# Swapping side chains on a nanobody against an EndoU nuclease domain protein

The target is a bacterial EndoU nuclease domain-containing protein from Gammaproteobacteria.

Target sequence: MKADYTKKGKPTGGHTLLYGDVRIVPGTESVPDVAGVYKATIQVPDPANPGQWITKTSNNSTNTMFPKEWDEIRVKTEVDAAWNDPNKIVQGDKWISVTPSGVKVEGWISPRTTVYPVYQSPKKP

Starting nanobody, numbered sequentially rather than by an antibody scheme: QVQLVESGGGSVQAGGSLRLSCAASGNTGRIGLLGWFRQAPGKEREGVAALDSFFDTTYYADSVKGRFTVSLDNAKNTVYLQMNSLKPEDTALYYCAAGKWRGLVPGLDPSSYDYWGQGTQVTVSA

Computed backbone of the complex, before any changes:
Amino acid sequence: MKADYTKKGKPTGGHTLLYGDVRIVPGTESVPDVAGVYKATIQVPDPANPGQWITKTSNNSTNTMFPKEWDEIRVKTEVDAAWNDPNKIVQGDKWISVTPSGVKVEGWISPRTTVYPVYQSPKKP
Amino acid sequence: QVQLVESGGGSVQAGGSLRLSCAASGNTGRIGLLGWFRQAPGKEREGVAALDSFFDTTYYADSVKGRFTVSLDNAKNTVYLQMNSLKPEDTALYYCAAGKWRGLVPGLDPSSYDYWGQGTQVTVSA
């Protein structure tokens, strides 16, 4: 959820604006999906150059974001409910669930538990 | 609570087409499974077509594959059933159904669904 970094210093995570370590590249936000999840290109602090920001380029420079109106308590409670949902799907080290408000989430279990929202593209008949 | 309203039923000659619509309203945020069922006189209700919006999976009964298409407009919470090449044996009362997310479940099984519409009649004459 917070921004994080690989062993090589590449950005990972950053699925909320709540911690002050993520900013949106202007003009890159998608419309929110039916559950309020959106996509954007984000920037995170450069660990090698304090005070500077680097663009997260993984996943074709596209990062999923929890709904903007969710405060920290809401993110934690919705994610905890998704993790503890008896219908959570576990396939190898990956887990998949849906929060009480209808946000689809995925993540890894190993080496540590992670979570990110999944964007549900608009559907037309 | 979720309310389902079907429309688009009617009478058509064999070989014709109809498009059914089902609008879902109410507390729909946890709805992931939308399906169409039918019941002909003297027969048990059977699954026709369904769509899981979280996994983008579609389900079709063997008797309708290639002729019927289920689709979703998720901004309108409306599921459609396009029925082409209709046959007299397609004559039935068609029901829309909606299910709360329960992981991966059988899409044509009525037990996967929590909410049901009142049904719309489709009649196909020879």
């Amino acid at each position: 959820m917070k921004a994080d970094y690989t062993k090589k210093g590449k950005p990972t995570g950053g699925h909320t604006l709540l911690y002050g370590d993520v900013r949106i590249v202007p003009g890159t936000e998608s419309v929110p999906d039916v559950a309020g999840v959106y996509k954007a290109t984000i920037q995170v602090p450069d660990p090698a150059n304090p005070g500077q920001w680097i663009t997260k380029t993984s996943n074709n420079s596209t990062n999923t974001m929890f709904p903007k109106e969710w405060d920290e308590i809401r993110v934690k409670t919705e994610v905890d409910a998704a993790w503890n949902d008896p219908n959570k799907i576990v396939q190898g080290d990956k887990w998949i669930s849906v929060t009480p408000s209808g946000v689809k989430v995925e993540g890894w279990i190993s080496p540590r538990t992670t979570v990110y929202p999944v964007y549900q593209s608009p559907k037309k008949p | 609570q979720v309310q389902l309203v079907e429309s688009g039923g009617g009478s058509v000659q064999a070989g014709g087409s109809l498009r059914l619509s089902c609008a879902a309203s109410g507390n729909t945020g946890r709805i992931g499974l939308l399906g169409w069922f039918r019941q002909a006189p003297g027969k048990e209700r059977e699954g026709v077509a369904a769509l899981d919006s979280f996994f983008d999976t579609t389900y079709y009964a063997d008797s309708v594959k290639g002729r019927f298409t289920v689709s979703l407009d998720n901004a309108k919470n409306t599921v459609y059933l396009q029925m082409n090449s209709l046959k007299p044996e397609d004559t039935a009362l068609y029901y829309c159904a909606a299910g709360k997310w329960r992981g991966l479940v059988p899409g044509l099984d009525p037990s996967s669904y929590d909410y049901w519409g009142q049904g719309t009649q489709v009649t196909v004459s020879a």

All structures and binding effects here are computed predictions, not experimental measurements.

## Trial 1

Problem: The starting nanobody is the first parent. Its R102, in the CDR3 loop, only grazes target N87. What does R102->K do?

Solution: Predicted binding is reduced, so the parent stays. The variant has no reliable pose on the target. Lysine keeps the positive charge, which suggests that charge alone does not account for arginine's role.

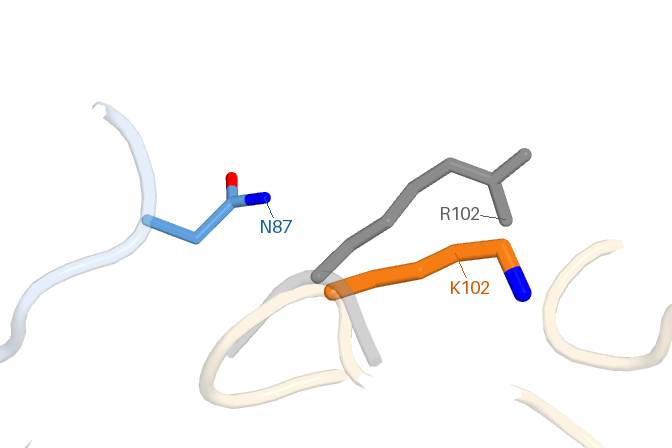
R102->K beside target N87, with the old side chain in gray, the new one in orange and target residues in blue. The close-ups each come from a single predicted structure, whose polar contacts are dashed; the text follows the consensus of the predictions, so the two can differ.

## Trial 2

Problem: Binder R30 in CDR1 forms a salt bridge with target D85, hydrogen-bonds to the backbone of V98 and T99, and rests against P100. Binder S53 in CDR2 brushes target Q120 and K123. How does R30->I/S53->I fare?

Solution: The pair reduces predicted binding and is dropped. No dependable pose emerges. Isoleucine cannot make arginine's polar contacts, a plausible cause, although the two swaps are not tested separately.

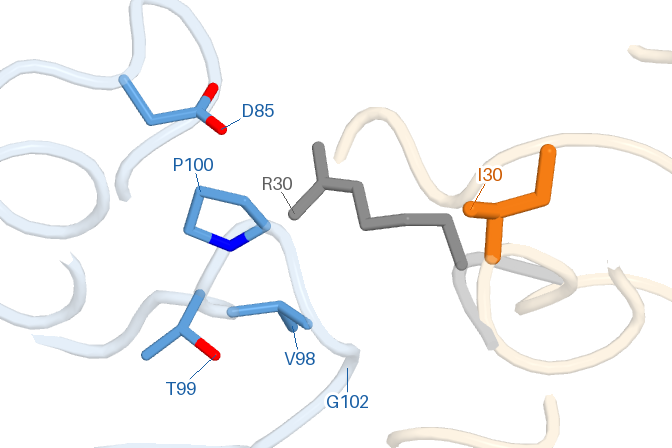
R30->I, overlaid on the parent's pose, with target D85, V98, T99 and P100.

## Trial 3

Problem: Binder L104 in CDR3 lies against target I89. What follows from L104->Y?

Solution: Predicted binding is reduced, and leucine stays. The variant cannot be placed with confidence. A larger, more rigid ring with a polar tip may fit poorly beside the aliphatic I89.

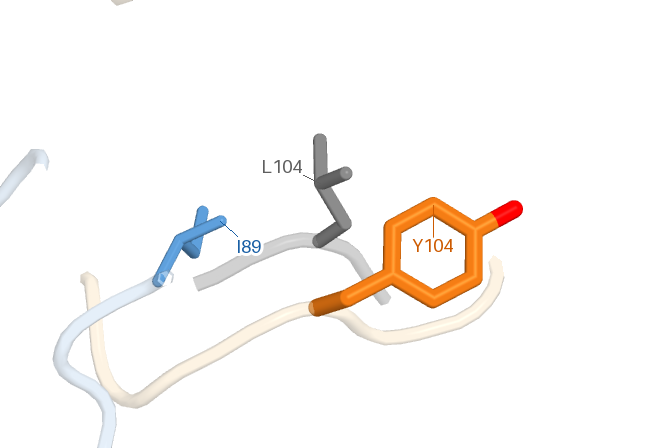
L104->Y, overlaid on the parent's pose, with target I89.

## Trial 4

Problem: Binder R30 engages target D85, P100 and the backbone of V98 and T99. What is the effect of R30->K?

Solution: This swap reduces predicted binding and is discarded. Its pose is uncertain. Lysine could still pair with an aspartate, but arginine's broad guanidinium group probably does better at reaching D85 and the backbone together.

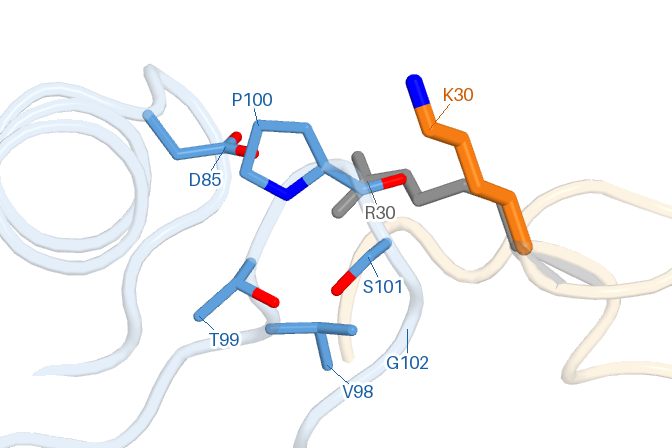
R30->K, overlaid on the parent's pose, with target D85, V98, T99 and P100.

## Trial 5

Problem: Binder R30 links target D85 to the V98–P100 stretch, while binder R102 skims target N87. What happens with R30->M/R102->L?

Solution: Predicted binding is reduced, and both arginines stay. There is no trustworthy pose to inspect. Methionine cannot form the salt bridge to D85, but either swap could be responsible.

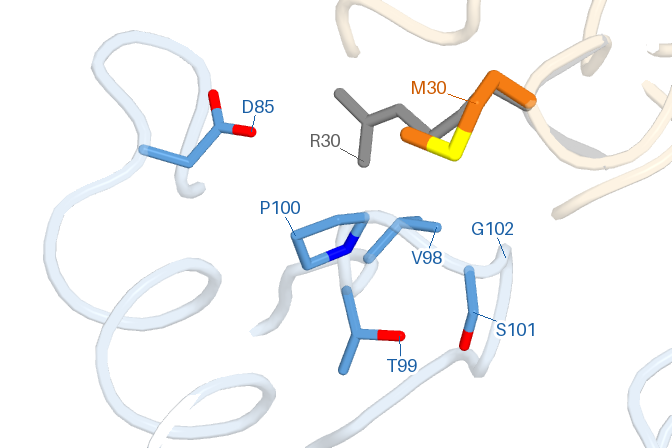
R30->M, overlaid on the parent's pose, with target D85, V98, T99 and P100.

## Trial 6

Problem: In CDR2, binder F55 sits against target I89 and I96, and binder D56 forms a salt bridge with target K123. How does F55->H/D56->P compare with the parent?

Solution: With predicted binding reduced, neither swap is kept. The variant's placement is unreliable. Histidine brings polarity to a hydrophobic patch, while proline removes a charge and constrains the backbone. Any of these could contribute.

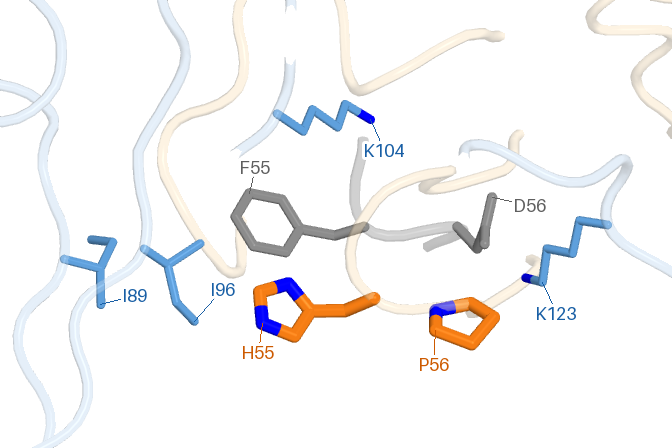
F55->H/D56->P with target I89, I96, K104 and K123.

## Trial 7

Problem: Binder R102 makes only glancing contact with target N87. What does the aromatic swap R102->Y do?

Solution: It reduces predicted binding, leaving the parent in place. No clear pose is found, and arginine's slight contact with N87 does not explain the loss.

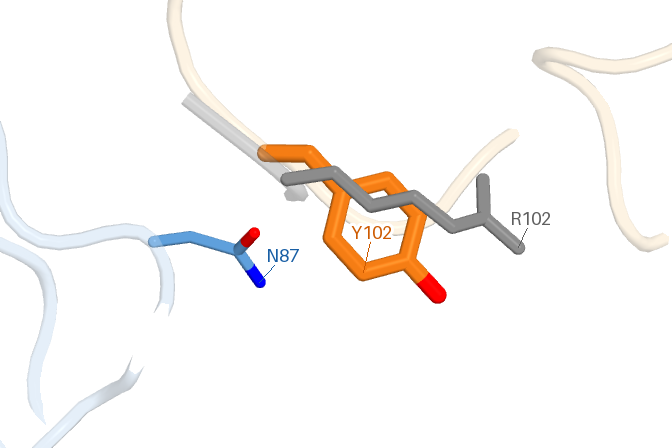
R102->Y, overlaid on the parent's pose, with target N87.

## Trial 8

Problem: The ring of binder F55 covers I89 and I96, both in strands of the target. What comes of F55->M?

Solution: Predicted binding is improved, and this variant becomes the parent. M55 lies against the same two isoleucines. Since the partners are unchanged, the gain may come from fit: methionine is also hydrophobic, but it can bend around branched side chains more readily than a flat ring.

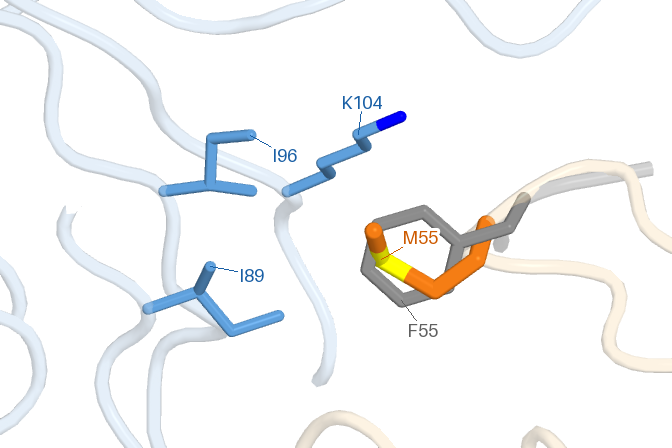
F55->M with target I89, I96 and K104.

## Trial 9

Problem: Binder G29 in CDR1 lightly touches target S101 and G102, and binder S53 grazes target Q120. How does G29->A/S53->A fare?

Solution: The pair improves predicted binding, and both alanines join M55 in the parent. They make the same faint contacts as before, so contacts do not explain the gain. Alanine might favor a suitable loop shape, but neither swap can be credited alone.

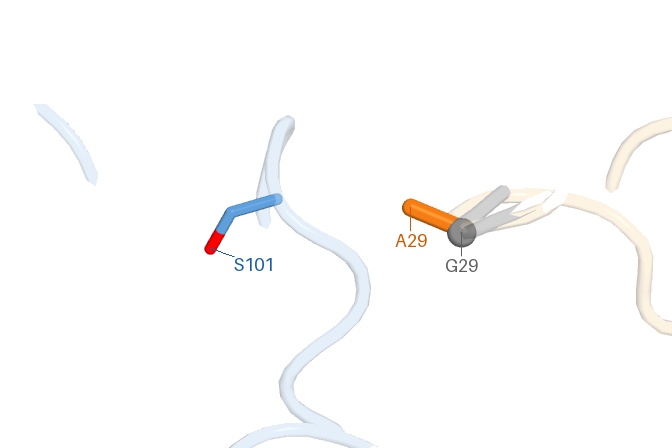
G29->A with target S101.

## Trial 10

Problem: Binder F54 in CDR2 rests on target V98, G102 and Q120, and its backbone hydrogen-bonds to target K104. Binder G103 in CDR3 brushes target N87 and I89. What does F54->P/G103->P do?

Solution: Predicted binding is greatly reduced, so the pair is dropped. The variant lacks a credible pose. The swaps remove an aromatic surface and restrict the backbone in two loops, and their shares of the loss cannot be separated.

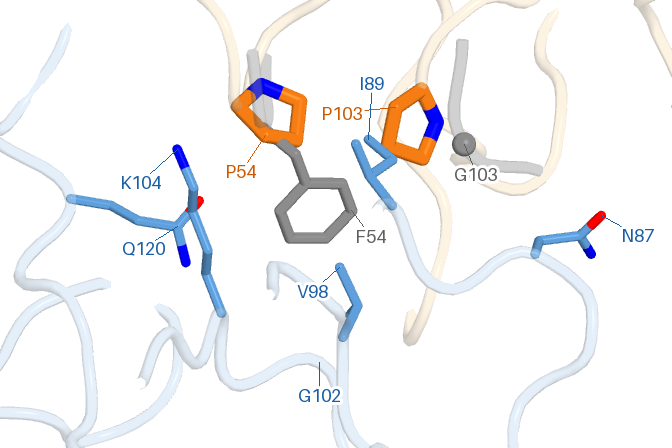
F54->P/G103->P, overlaid on the parent's pose, with target N87, I89, V98, G102, K104 and Q120.

## Trial 11

Problem: Binder L104 leans on target I89. What is the effect of L104->V?

Solution: Predicted binding is essentially unchanged, and the parent keeps leucine. V104 still reaches I89. Taken with the tyrosine result, this suggests that the position suits a modest aliphatic side chain, with some freedom in its length.

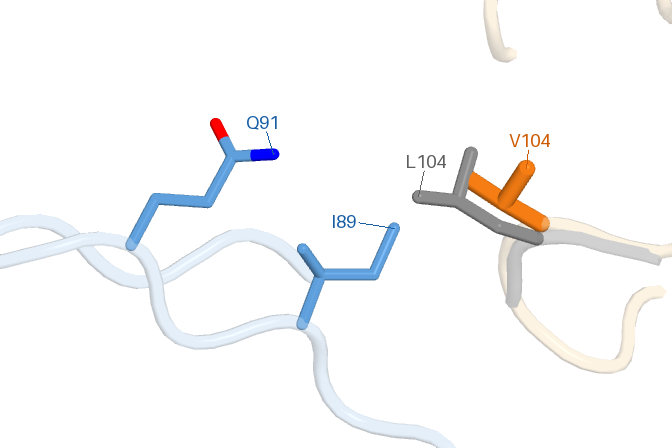
L104->V with target I89 and Q91.

## Trial 12

Problem: Binder R102 just reaches target N87. What happens with R102->E?

Solution: The swap sharply reduces predicted binding and is not kept. No reliable pose is obtained. Repulsion from nearby target D85 is conceivable, but that would not explain why lysine and tyrosine also lose ground.

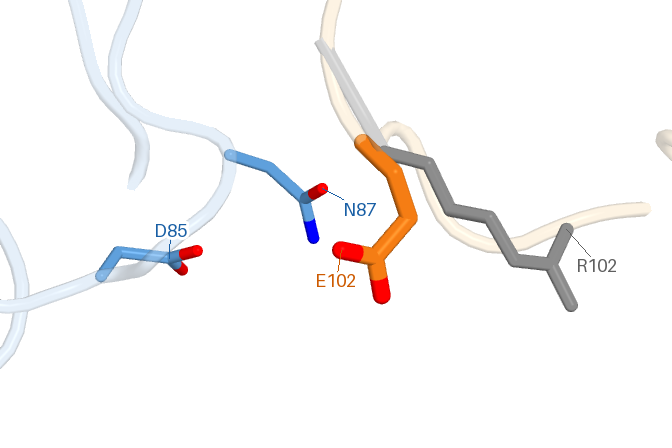
R102->E, overlaid on the parent's pose, with target D85 and N87.

## Trial 13

Problem: Binder F54 contacts target V98, G102 and Q120, with a backbone hydrogen bond to K104. How does F54->M compare with the parent?

Solution: Predicted binding is greatly reduced, and phenylalanine stays. The variant's position on the target is uncertain. Methionine could keep the backbone bond, so the ring's shape or rigidity probably matters. The same swap that helps at position 55 does not transfer to its neighbor.

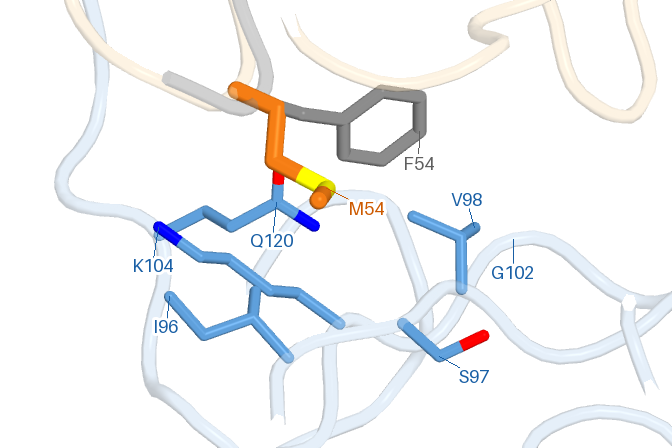
F54->M, overlaid on the parent's pose, with target V98, G102, K104 and Q120.

## Trial 14

Problem: Binder R102 has a marginal contact with target N87. What follows from R102->S, which brings a small polar side chain?

Solution: Predicted binding is strongly reduced, so the parent stands. Again there is no dependable pose. Positive, negative, aromatic and small polar replacements all trail arginine. It may support the shape of CDR3, though its target contacts offer no explanation.

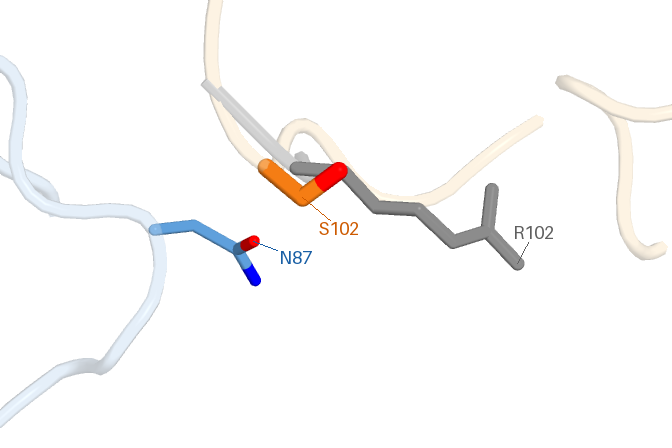
R102->S, overlaid on the parent's pose, with target N87.

## Trial 15

Problem: Binder G103 skims target N87 and I89. What does G103->R do?

Solution: It greatly reduces predicted binding, and glycine is retained. The variant cannot be placed reliably. There may be too little room for a long charged side chain, or the loop may need backbone angles that glycine adopts most easily.

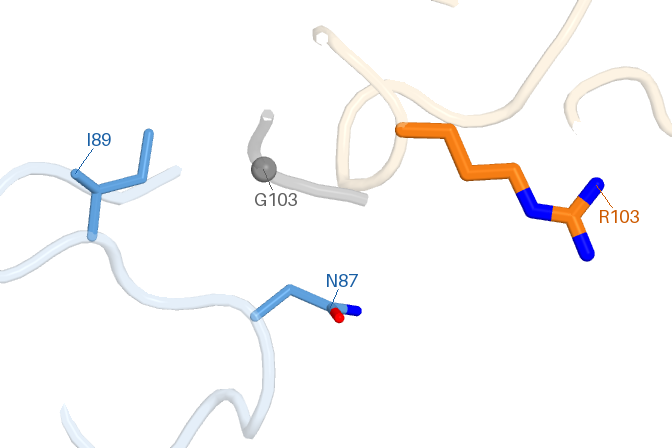
G103->R, overlaid on the parent's pose, with target N87 and I89.

## Trial 16

Problem: Binder A53 makes faint contact with target Q120. How does A53->Y fare?

Solution: Predicted binding is improved, and the swap is carried forward. Y53 presses against target Q120 and K124 and makes a backbone hydrogen bond to K124, while binder F54 loses its contact with Q120. The broad ring probably gives these long side chains of the target's C-terminal tail a surface to lie on, outweighing that loss.

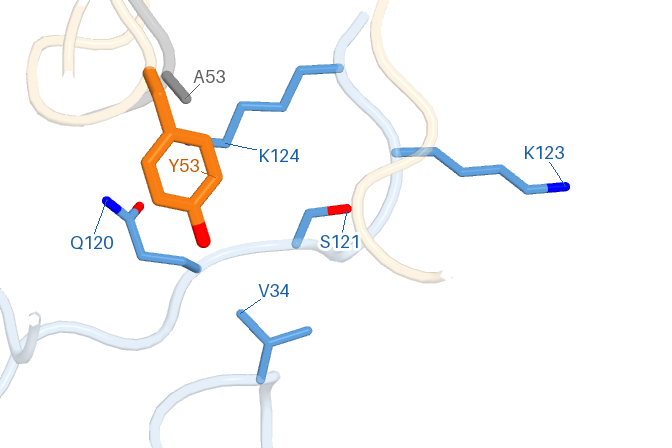
A53->Y with target V34, Q120, S121, K123 and K124.

## The best design and what the target wants

The best design comes from trial 16 and differs from the start by G29->A/S53->Y/F55->M. Its predicted binding is greatly improved over the starting nanobody, and its interface is modelled with confidence.

Final sequence: QVQLVESGGGSVQAGGSLRLSCAASGNTARIGLLGWFRQAPGKEREGVAALDYFMDTTYYADSVKGRFTVSLDNAKNTVYLQMNSLKPEDTALYYCAAGKWRGLVPGLDPSSYDYWGQGTQVTVSA

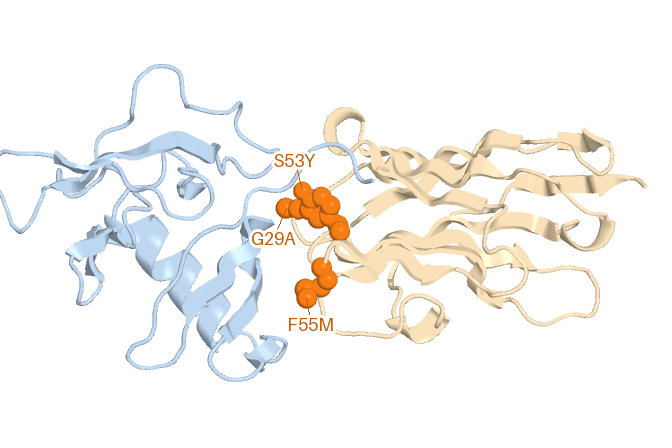
The whole final complex, with the target in pale blue, the binder in pale orange and side chains that differ from the start as orange spheres.

The predictions favor a polar anchor beside a hydrophobic patch. The anchor is arginine at binder position 30, which joins target D85 to the backbone of V98 and T99. On the patch, the favored binder residues are aromatic F54 against target V98, flexible M55 against I89 and I96, and leucine or valine at 104 against I89. Binder W101 also covers target N87, I89, S97 and V98, although no trial tests it.

Along the target's tail, the predictions favor tyrosine at binder position 53. In the final model, target K124 also touches binder L51, shares a backbone hydrogen bond with L72 and forms a salt bridge with D56, which pairs with target K123 at the start. Binder framework residues D73 and N74, both untested, add contacts with target K123, P122 and V34.

The predictions also favor keeping binder R102 and G103 despite their slight contacts, while A29 is supported only as part of a pair. They argue against lysine at 30 or 102, methionine at 54 and tyrosine at 104. Prolines in CDR2 and CDR3 also call for caution, though they appear only in paired swaps.